# Antibody variants against cytochrome c553

The target is periplasmic monoheme cytochrome c553: MKKLLVLSTLACLSVSAFAADGATLYKKCAVCHGAKADKVYLNKVPALNTLTAAERLQYMKDYAAGKRNAYGQGAIMKINLKGLTEADFKAIEEYIESLKK

The starting Fv, with its heavy (HC) and light (LC) chains each numbered sequentially: VH: QVQLVQSGAEVKKPGASVKVSCKASGYTFTDYKINWVRQAPGQGLEWMGWIFPLFGYTNYAQKVQGRVTMTADTSTSTAYMDLRSLRSDDTAVYYCARPRPPESENDEDVWGQGTTVTVSS VL: DIVMTQTPLSLSVTPGQPASISCKSSQSLVESDGDTDLYWYLQKPGQPPQLLIYKVSNRYSGVPDRFSGSGSGTDFTLKISRVEAEDVGIYYCMQDNVDGKTFGQGTKVEIK

A model of the two together, with the target as the first chain:
């Protein structure tokens, strides 16, 4: 049980940091995509919750690389994703999936 | 009705700065980029950059990078283009424009009336 | 930067006759989603530019059906099936991508 106390401390810190990272990273996204990832932006940009997890991850990678300009939003999305890593994209994606409940 | 109304003509000396305003009405100002395009006398159109007012994001054309600052005041729905270190080849009509949103047939492509900036010694 | 090259730079047309304007980009304009952000504008004398065609071939609201756009990749064409007096002005193609926008040099269309 001695390892359980250390593991619990690490798990709390890890869970807290991980959960805050996903929700925190999504906060800016919510301005356009909605607090529940359910907003159709400009009456044309599909709600993020209608995409598959694979699509959301790939589109974020494509936007960050400057390869995607869907709905004319590529430059804005690239700026919003600047400095984020693939782990950050996964955190955002996992947070969006959690909103589907 | 979507409108972009620009400030009046300016006459400047080389080395000075000019700040052109573009007041938007009839739509949600923060949802759309404002582009700036200029046209020297007898010449073609030249894109200068855009601002996205919601976050203040900008993207400037390489030719004017370092001399231009684009800003927006969301409380007045007004975009600004500030061009510094003016040269005689900056003489042009300066337009602001809100482009048609992608994939929408019903939205307007809207341009301001233009602002003439003359740079002469 | 993407260079947009228009030909011809000037075109004198008998009223009622067709006109065709070519626009070539220095690299493919096809995005990762297969979309192509190529636009055509008309600037009439003394006026701001006005949108004619968006995304290669779609007519903007209120644009007469005598205007049509076509092309793919790097090669694009604007056609006017019957030039009218009101069509006089300078026609520009424009590409729009993540890095910015680029206009062609313009094609002046006149009635002879």
């Amino acid at each position: 049980m001695k390892k359980l106390l250390v593991l619990s401390t690490l798990a709390c810190l890890s869970v807290s940091a991980f959960a805050a990272d996903g929700a925190t990273l999504y906060k800016k996204c919510a301005v356009c995509h909605g607090a529940k990832a359910d907003k159709v932006y400009l009456n044309k940009v599909p709600a993020l919750n209608t995409l598959t997890a694979a699509e959301r991850l790939q589109y974020m990678k494509d936007y960050a690389a400057g390869k995607r300009n869907a709905y004319g939003q590529g430059a804005i999305m690239k700026i919003n994703l600047k400095g984020l890593t693939e782990a950050d994209f996964k955190a955002i994606e996992e947070y969006i999936e959690s909103l589907k409940k | 009705q979507v409108q972009l109304v620009q400030s009046g003509a300016e006459v400047k000396k080389p080395g000075a700065s000019v700040k052109v305003s573009c007041k938007a009405s009839g739509y949600t100002f923060t949802d759309y980029k404002i582009n700036w395009v200029r046209q020297a006398p007898g010449q073609g159109l030249e894109w200068m950059g855009w601002i996205f007012p919601l976050f203040g994001y900008t993207n400037y054309a390489q030719k004017v990078q370092g001399r231009v600052t684009m800003t927006a005041d969301t409380s007045t729905s007004t975009a600004y283009m500030d061009l510094r270190s003016l040269r005689s080849d900056d003489t042009a009509v300066y337009y602001c424009a809100r482009p048609r949103p992608p994939e929408s047939e019903n939205d307007e492509d809207v341009w301001g009336q233009g602002t003439t900036v003359t740079v002469s010694s | 930067d993407i260079v947009m090259t228009q030909t011809p730079l000037s075109l004198s047309v008998t009223p009622g006759q067709p006109a065709s304007i070519s626009c070539k980009s220095s690299q493919s304009l096809v995005e990762s989603d297969g979309d192509t952000d190529l636009y055509w504008y008309l600037q009439k004398p003394g006026q701001p530019p006005q949108l004619l065609i968006y995304k290669v071939s779609n007519r903007y609201s209120g644009v007469p059906d005598r205007f049509s756009g076509s092309g793919s990749g790097t090669d694009f064409t604007l056609k006017i099936s019957r030039v009218e007096a009101e069509d006089v002005g300078i026609y520009y193609c424009m590409q729009d991508n993540v890095d910015g926008k680029t206009f062609g040099q313009g094609t002046k269309v006149e009635i002879k």

Nothing here has been assayed; all structures and effects on binding are a model's predictions.

## Variant 1

HC F52K and HC L54F both fall in CDR-H2, where Phe52 rests against target Ile76 and Leu54 against target Val31. As a result of the pair, predicted affinity decreases sharply. The model finds no reliable pose. A charge beside Ile76 is a plausible cause, but the extra bulk at HC 54 could also contribute.

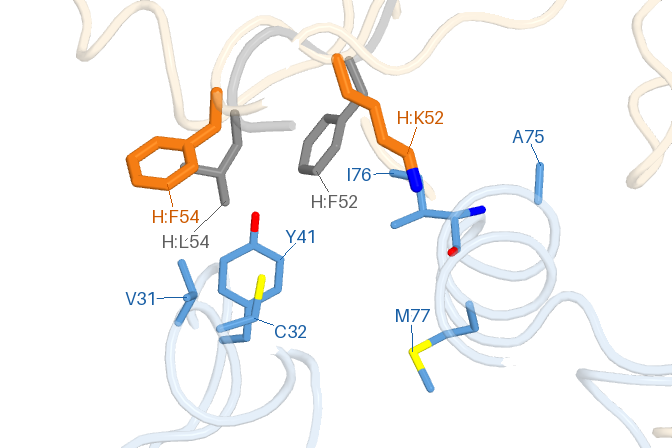
HC F52K and L54F are laid onto the earlier pose near target Val31 and Ile76, with old side chains gray, new ones orange and target residues blue. Throughout, dashed lines are the polar contacts of just the one model drawn; the discussion ignores those that don't recur across predictions.

## Variant 2

HC W50D replaces the CDR-H2 tryptophan that covers target Ala75 and Ile76. Assuming the binder acquires it, the modelled complex will be far less stable. No convincing docking remains, probably because a small carboxylate cannot cover this nonpolar stretch of helix and is costly to bury.

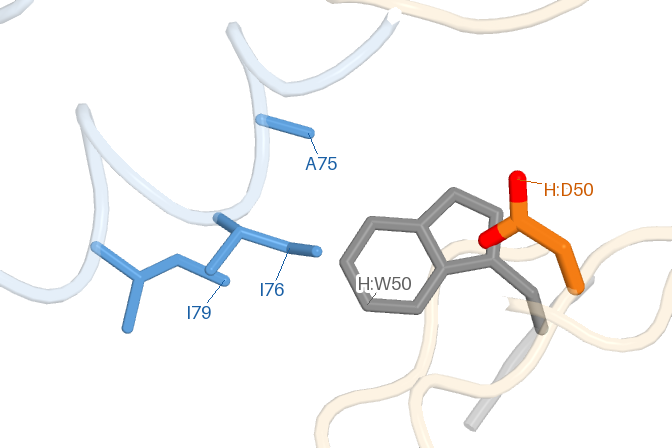
HC W50D is shown with target Ala75, Ile76 and Ile79.

## Variant 3

HC F55W enlarges the CDR-H2 ring lying against target Lys28 and Val31, while HC E103W replaces a CDR-H3 glutamate touching target Tyr71. What the two do, basically, is greatly reduce predicted binding. The pose becomes uncertain. One or both indoles may be too large for the space.

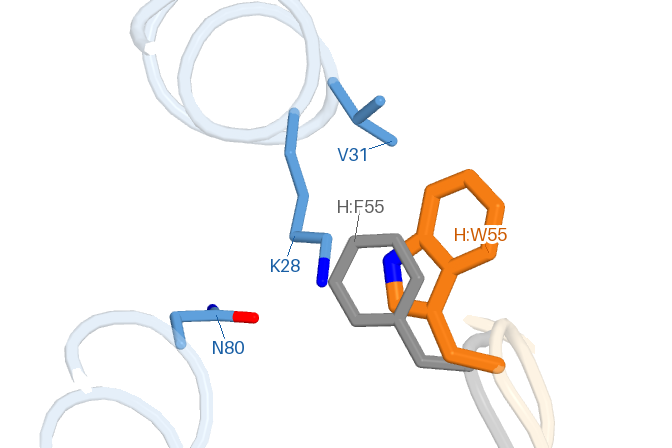
HC F55W is laid onto the earlier pose beside target Lys28, Val31 and Asn80.

## Variant 4

LC S32K and LC D33A are neighbours in CDR-L1. Ser32 sits against target Lys67 and hydrogen-bonds to its backbone, while Asp33 only grazes target Arg68 and Ala70. As a result of these substitutions, predicted affinity increases, making this the best design so far.

LC Lys32 keeps the main-chain bond to Lys67 and adds a salt bridge to target Asp62. LC Ala33 settles against Arg68 and Ala70, and LC Glu31 gains a hydrogen bond to the backbone of target Asn69. The benefit could come from the new charge pair, the snugger loop, or both.

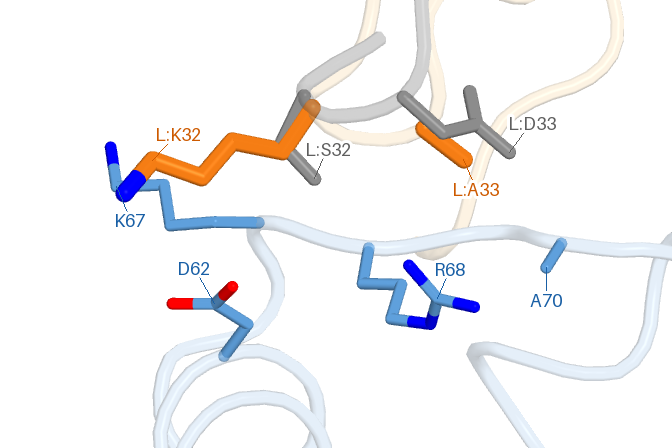
LC S32K and D33A are shown with target Asp62, Lys67, Arg68 and Ala70.

## Variant 5

HC K33P replaces a CDR-H1 lysine that touches target Ile76 and hydrogen-bonds to the backbone of target Gly72. Alongside it, LC K32S reverts the lysine contacting target Asp62 and Lys67. With both in place, the complex is expected to be more stable, and both are carried forward with LC Ala33.

HC Pro33 keeps the Ile76 contact without the hydrogen bond. LC Ser32 trades the salt bridge for its second bond to the Lys67 backbone, and LC Asp99 now pairs with target Lys78. Proline may suit the nonpolar Ile76 surface better than a charged lysine, though this variant cannot apportion the credit.

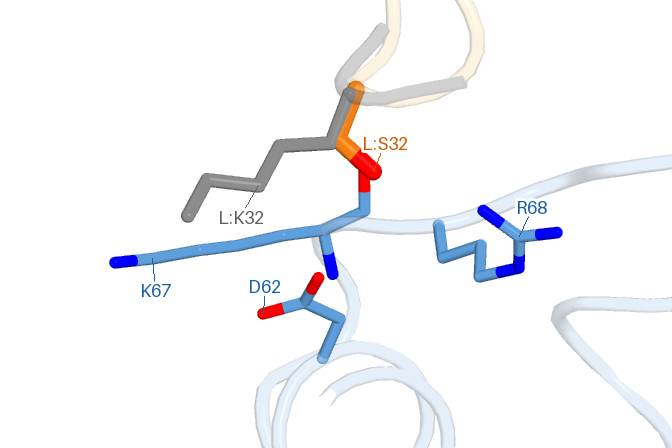
LC K32S is shown with target Asp62, Lys67 and Arg68.

## Variant 6

LC D37S shortens a CDR-L1 residue that hydrogen-bonds to target Asn69. What it does, basically, is leave predicted binding about where it was, and it is not kept. LC Ser37 makes no lasting contact, and LC Ala33 loses target Ala70. LC Glu31 switches from the backbone of Asn69 to its side chain, which may compensate.

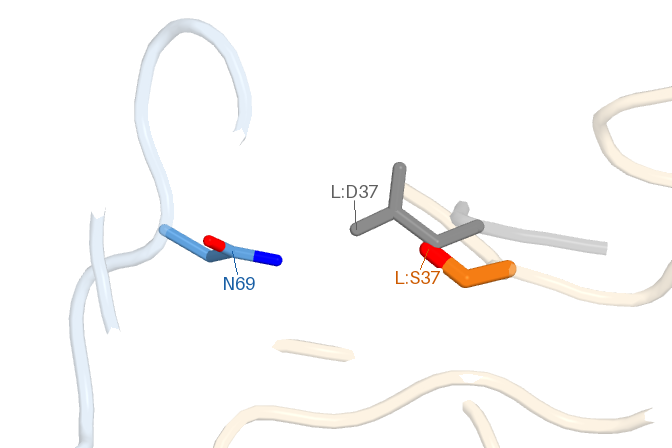
LC D37S is shown beside target Asn69.

## Variant 7

HC F55S removes the ring resting on target Val31, and HC E103Q neutralizes a glutamate now touching target Lys44 and Tyr71. As a result, computed affinity falls steeply. The model cannot place the antibody with confidence. Uncovering Val31 is a likely cost, although losing an acid near Lys44 may matter too.

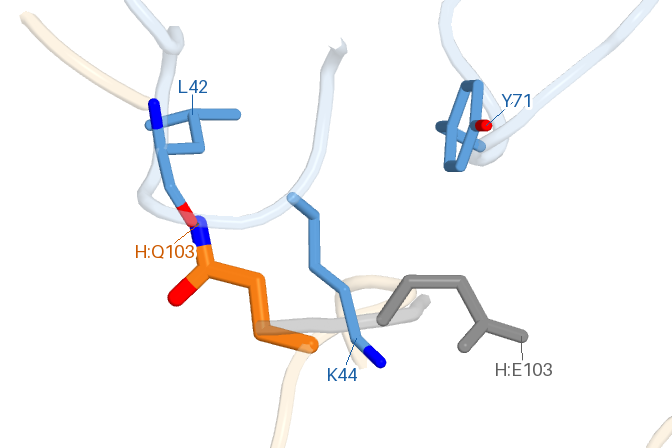
HC E103Q is shown with target Leu42, Lys44 and Tyr71.

## Variant 8

HC F55I, on its own, exchanges that same ring on target Val31 for a branched aliphatic side chain. Assuming the binder acquires it, the modelled complex will be less stable. HC Ile55 still touches Val31, so the contacts do not explain the loss. The site may prefer the flat shape and reach of a phenyl ring.

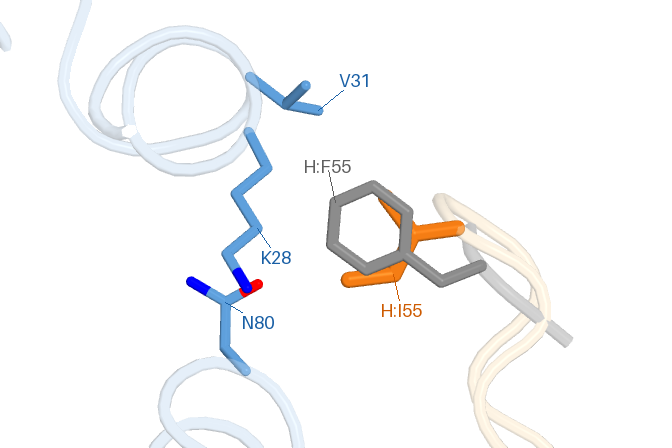
HC F55I is shown with target Lys28, Val31 and Asn80.

## Variant 9

HC Y32W enlarges the CDR-H1 aromatic against target Leu42, and LC S32K again replaces the serine bonded to the backbone of target Lys67. What this pairing does is reduce predicted binding.

HC Trp32 still meets Leu42, and LC Lys32 again reaches target Asp62, but this time without the main-chain bond to Lys67. LC Glu31 also loses its bond to the target Asn69 backbone, and LC Ala33 leaves target Ala70. The salt bridge apparently cannot make up for a less well seated CDR-L1, though either substitution could be responsible.

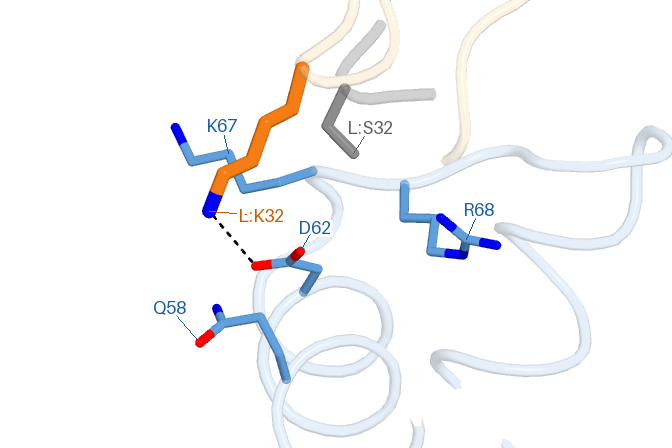
LC S32K is shown with target Gln58, Asp62, Lys67 and Arg68.

## Variant 10

HC E105T changes a CDR-H3 glutamate that hydrogen-bonds to target Asn43. After this substitution, predicted affinity roughly holds, and the glutamate stays. HC Thr105 only brushes Asn43. The lost bond is probably worth little because water can satisfy the same groups.

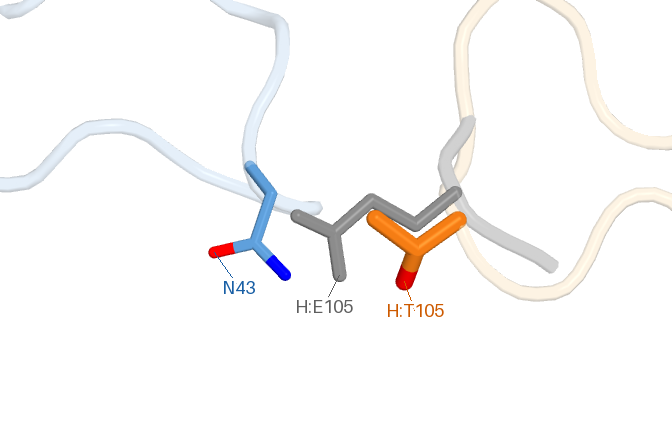
HC E105T is shown beside target Asn43.

## Variant 11

HC L54N puts an amide in place of the leucine against target Val31. If the binder takes this substitution, the complex is expected to be less stable. HC Asn54 scarcely reaches Val31. The two side chains are similar in size, so the likely loss is the nonpolar surface that leucine offers the valine.

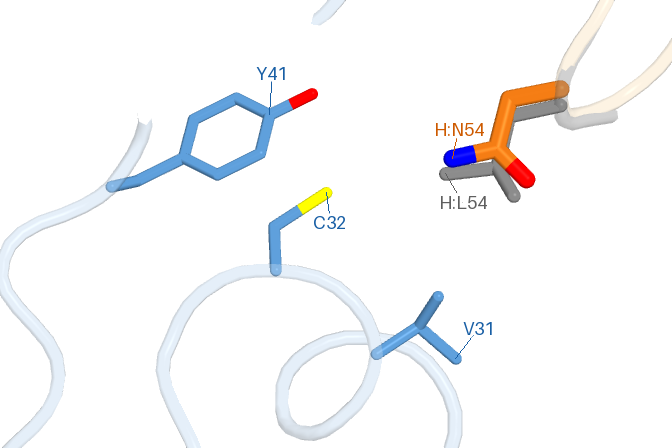
HC L54N is shown with target Val31, Cys32 and Tyr41.

## Variant 12

HC Y32N removes the ring that leans on target Leu42. What this does, basically, is leave modelled binding much as it was, and the tyrosine is retained. HC Asn32 has no persistent contact, but neighbouring HC Asp31 picks up target Tyr41. Either that offsets the loss or the ring contributes little.

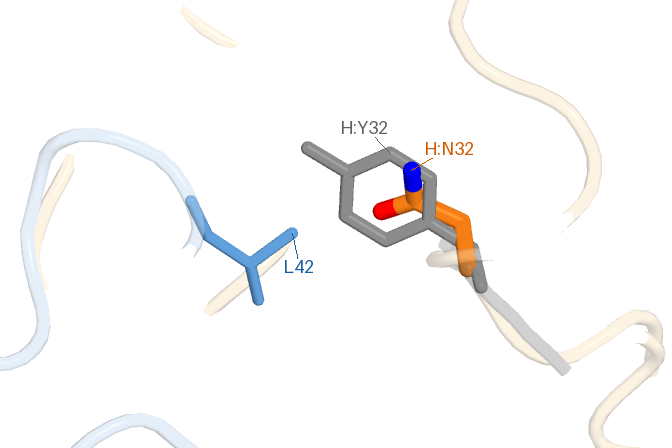
HC Y32N is shown beside target Leu42.

## Variant 13

HC F52Y adds a hydroxyl to the ring on target Ile76. LC V98Y enlarges a CDR-L3 valine nestled among target Gly66, Asn69, Gly74, Ala75 and Lys78. As a result of the two, predicted affinity drops a long way. No trustworthy pose emerges. The valine's niche looks too tight for tyrosine, though burying a hydroxyl at HC 52 could also be costly.

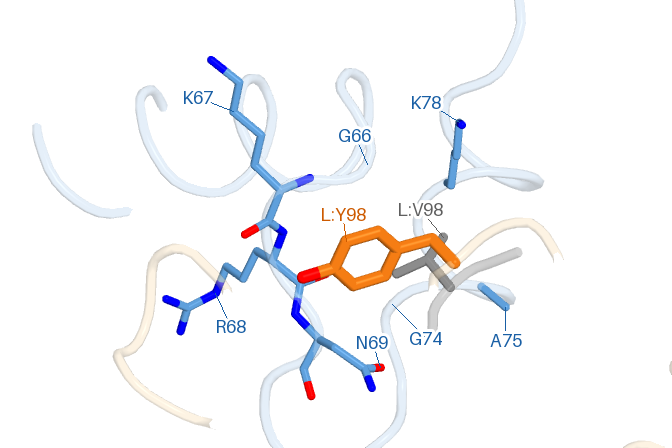
LC V98Y is shown among target Gly66, Asn69, Gly74, Ala75 and Lys78.

## Variant 14

HC F52I and HC Y57S replace two CDR-H2 aromatics. Phe52 contacts target Ile76, while Tyr57 lies over target Ile79 and Asn80 and hydrogen-bonds to the latter. Assuming the binder acquires both, the modelled complex will be much less stable. The binding mode is no longer well defined. The smaller side chains presumably leave this helix face poorly covered, but their shares cannot be separated.

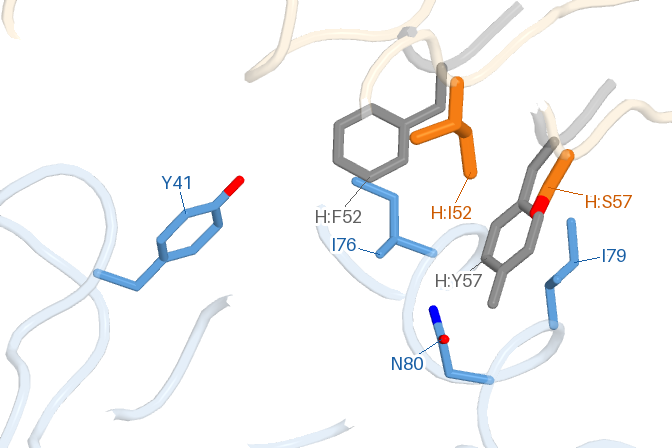
HC Y57S and F52I are shown with target Tyr41, Ile76, Ile79 and Asn80.

## Variant 15

HC R100E reverses the charge of a CDR-H3 residue that has no consistent contact with the target. What it does is boost predicted binding, giving a new best design so far.

HC Glu100 only skims target Gly72 and Gln73. Elsewhere, the backbone of LC Asp96 gains a hydrogen bond to target Asn69, and HC Pro102 loses target Tyr71. These shifts do not clearly explain the gain. Longer-range electrostatics might, since an acid should suit this lysine-rich surface better than an arginine.

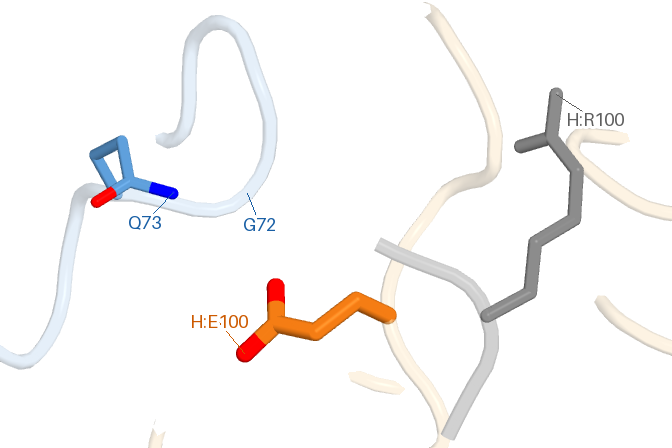
HC R100E is shown with target Gly72 and Gln73.

## Variant 16

HC N106T alters a CDR-H3 residue in glancing contact with target Asn43. With this substitution, computed affinity is about unchanged, so the asparagine stays. HC Thr106 makes no sustained contact, and there is probably little to lose at such a peripheral position.

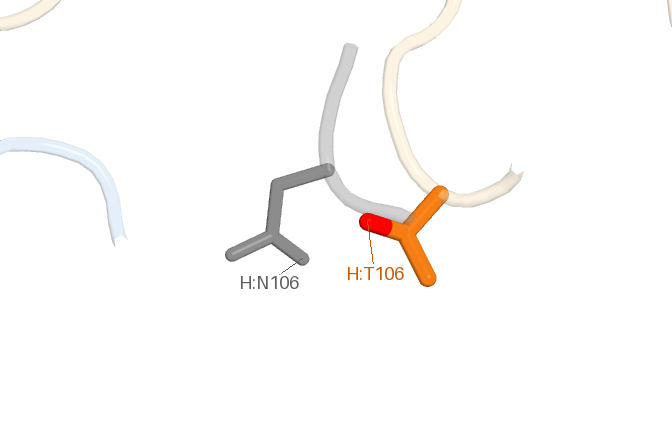
HC N106T is shown with the old binder laid onto the new pose and no target residue near enough to draw.

## Variant 17

LC D37S returns, now alongside HC Glu100, to replace the aspartate bonded to target Asn69. Assuming the binder acquires it, the complex is predicted to be about as stable as before, and it is not adopted. LC Ser37 hardly reaches Asn69, and LC Ala33 again loses target Ala70. No replacement bond appears this time, suggesting that the aspartate's bond is dispensable.

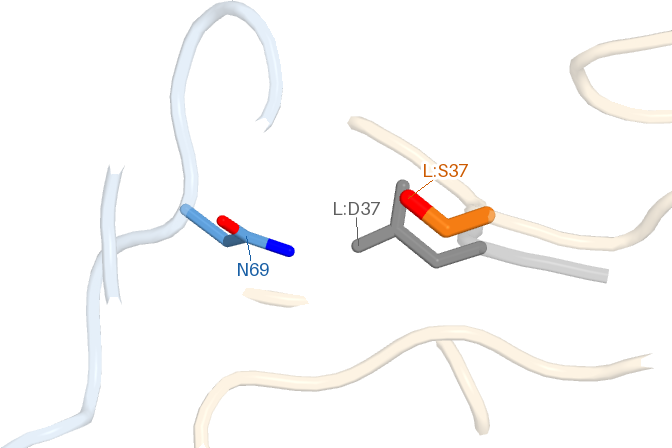
LC D37S is shown next to target Asn69.

## What this target wants from a binder

The best design overall is variant 15. It differs from the start by HC K33P, HC R100E and LC D33A, and is predicted to bind far better, with a confidently modelled interface.

Its sequence: VH: QVQLVQSGAEVKKPGASVKVSCKASGYTFTDYPINWVRQAPGQGLEWMGWIFPLFGYTNYAQKVQGRVTMTADTSTSTAYMDLRSLRSDDTAVYYCARPEPPESENDEDVWGQGTTVTVSS VL: DIVMTQTPLSLSVTPGQPASISCKSSQSLVESAGDTDLYWYLQKPGQPPQLLIYKVSNRYSGVPDRFSGSGSGTDFTLKISRVEAEDVGIYYCMQDNVDGKTFGQGTKVEIK

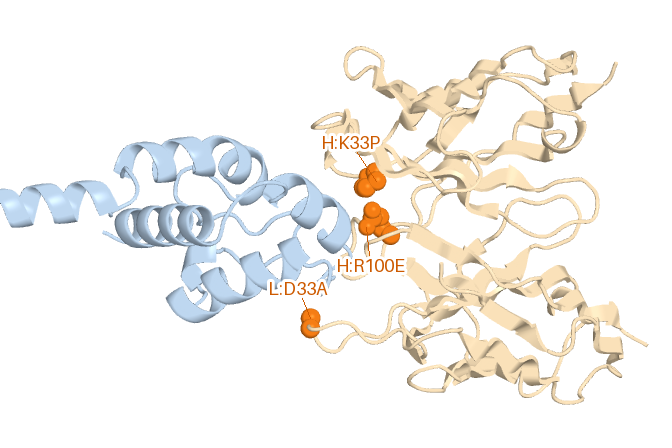
The whole final complex is shown with the target pale blue, the binder pale orange and the side chains that differ from the start as orange spheres.

The predictions favor a hydrophobic, largely aromatic CDR-H2 against the target's helices. HC Trp50, Phe52 and Tyr57 cover target Ala75, Ile76, Ile79 and Asn80, while HC Leu54 and Phe55 cover target Val31. Single substitutions support tryptophan at HC 50, leucine at 54 and phenylalanine at 55. The case for HC Phe52 and Tyr57, and for HC Pro33 beside Ile76, rests on paired changes.

On the light chain, they favor compact residues that fit closely against the target's 66–72 loop: Ser32 for backbone hydrogen bonds, Ala33 beside it, and Val98 in its niche, again judging from paired changes. Acidic residues appear to suit the surrounding lysines. Glutamate is preferred over arginine at HC 100, and HC Asp107 and LC Asp99 form salt bridges with target Lys44 and Lys78, respectively.

HC 32, 105 and 106 and LC 37 tolerate the small polar replacements tried, with no predicted gain. The predictions argue against charged or small polar residues in the CDR-H2 patch, extra bulk where the fit is already close, and added salt bridges that come at the expense of CDR-L1's main-chain pairing.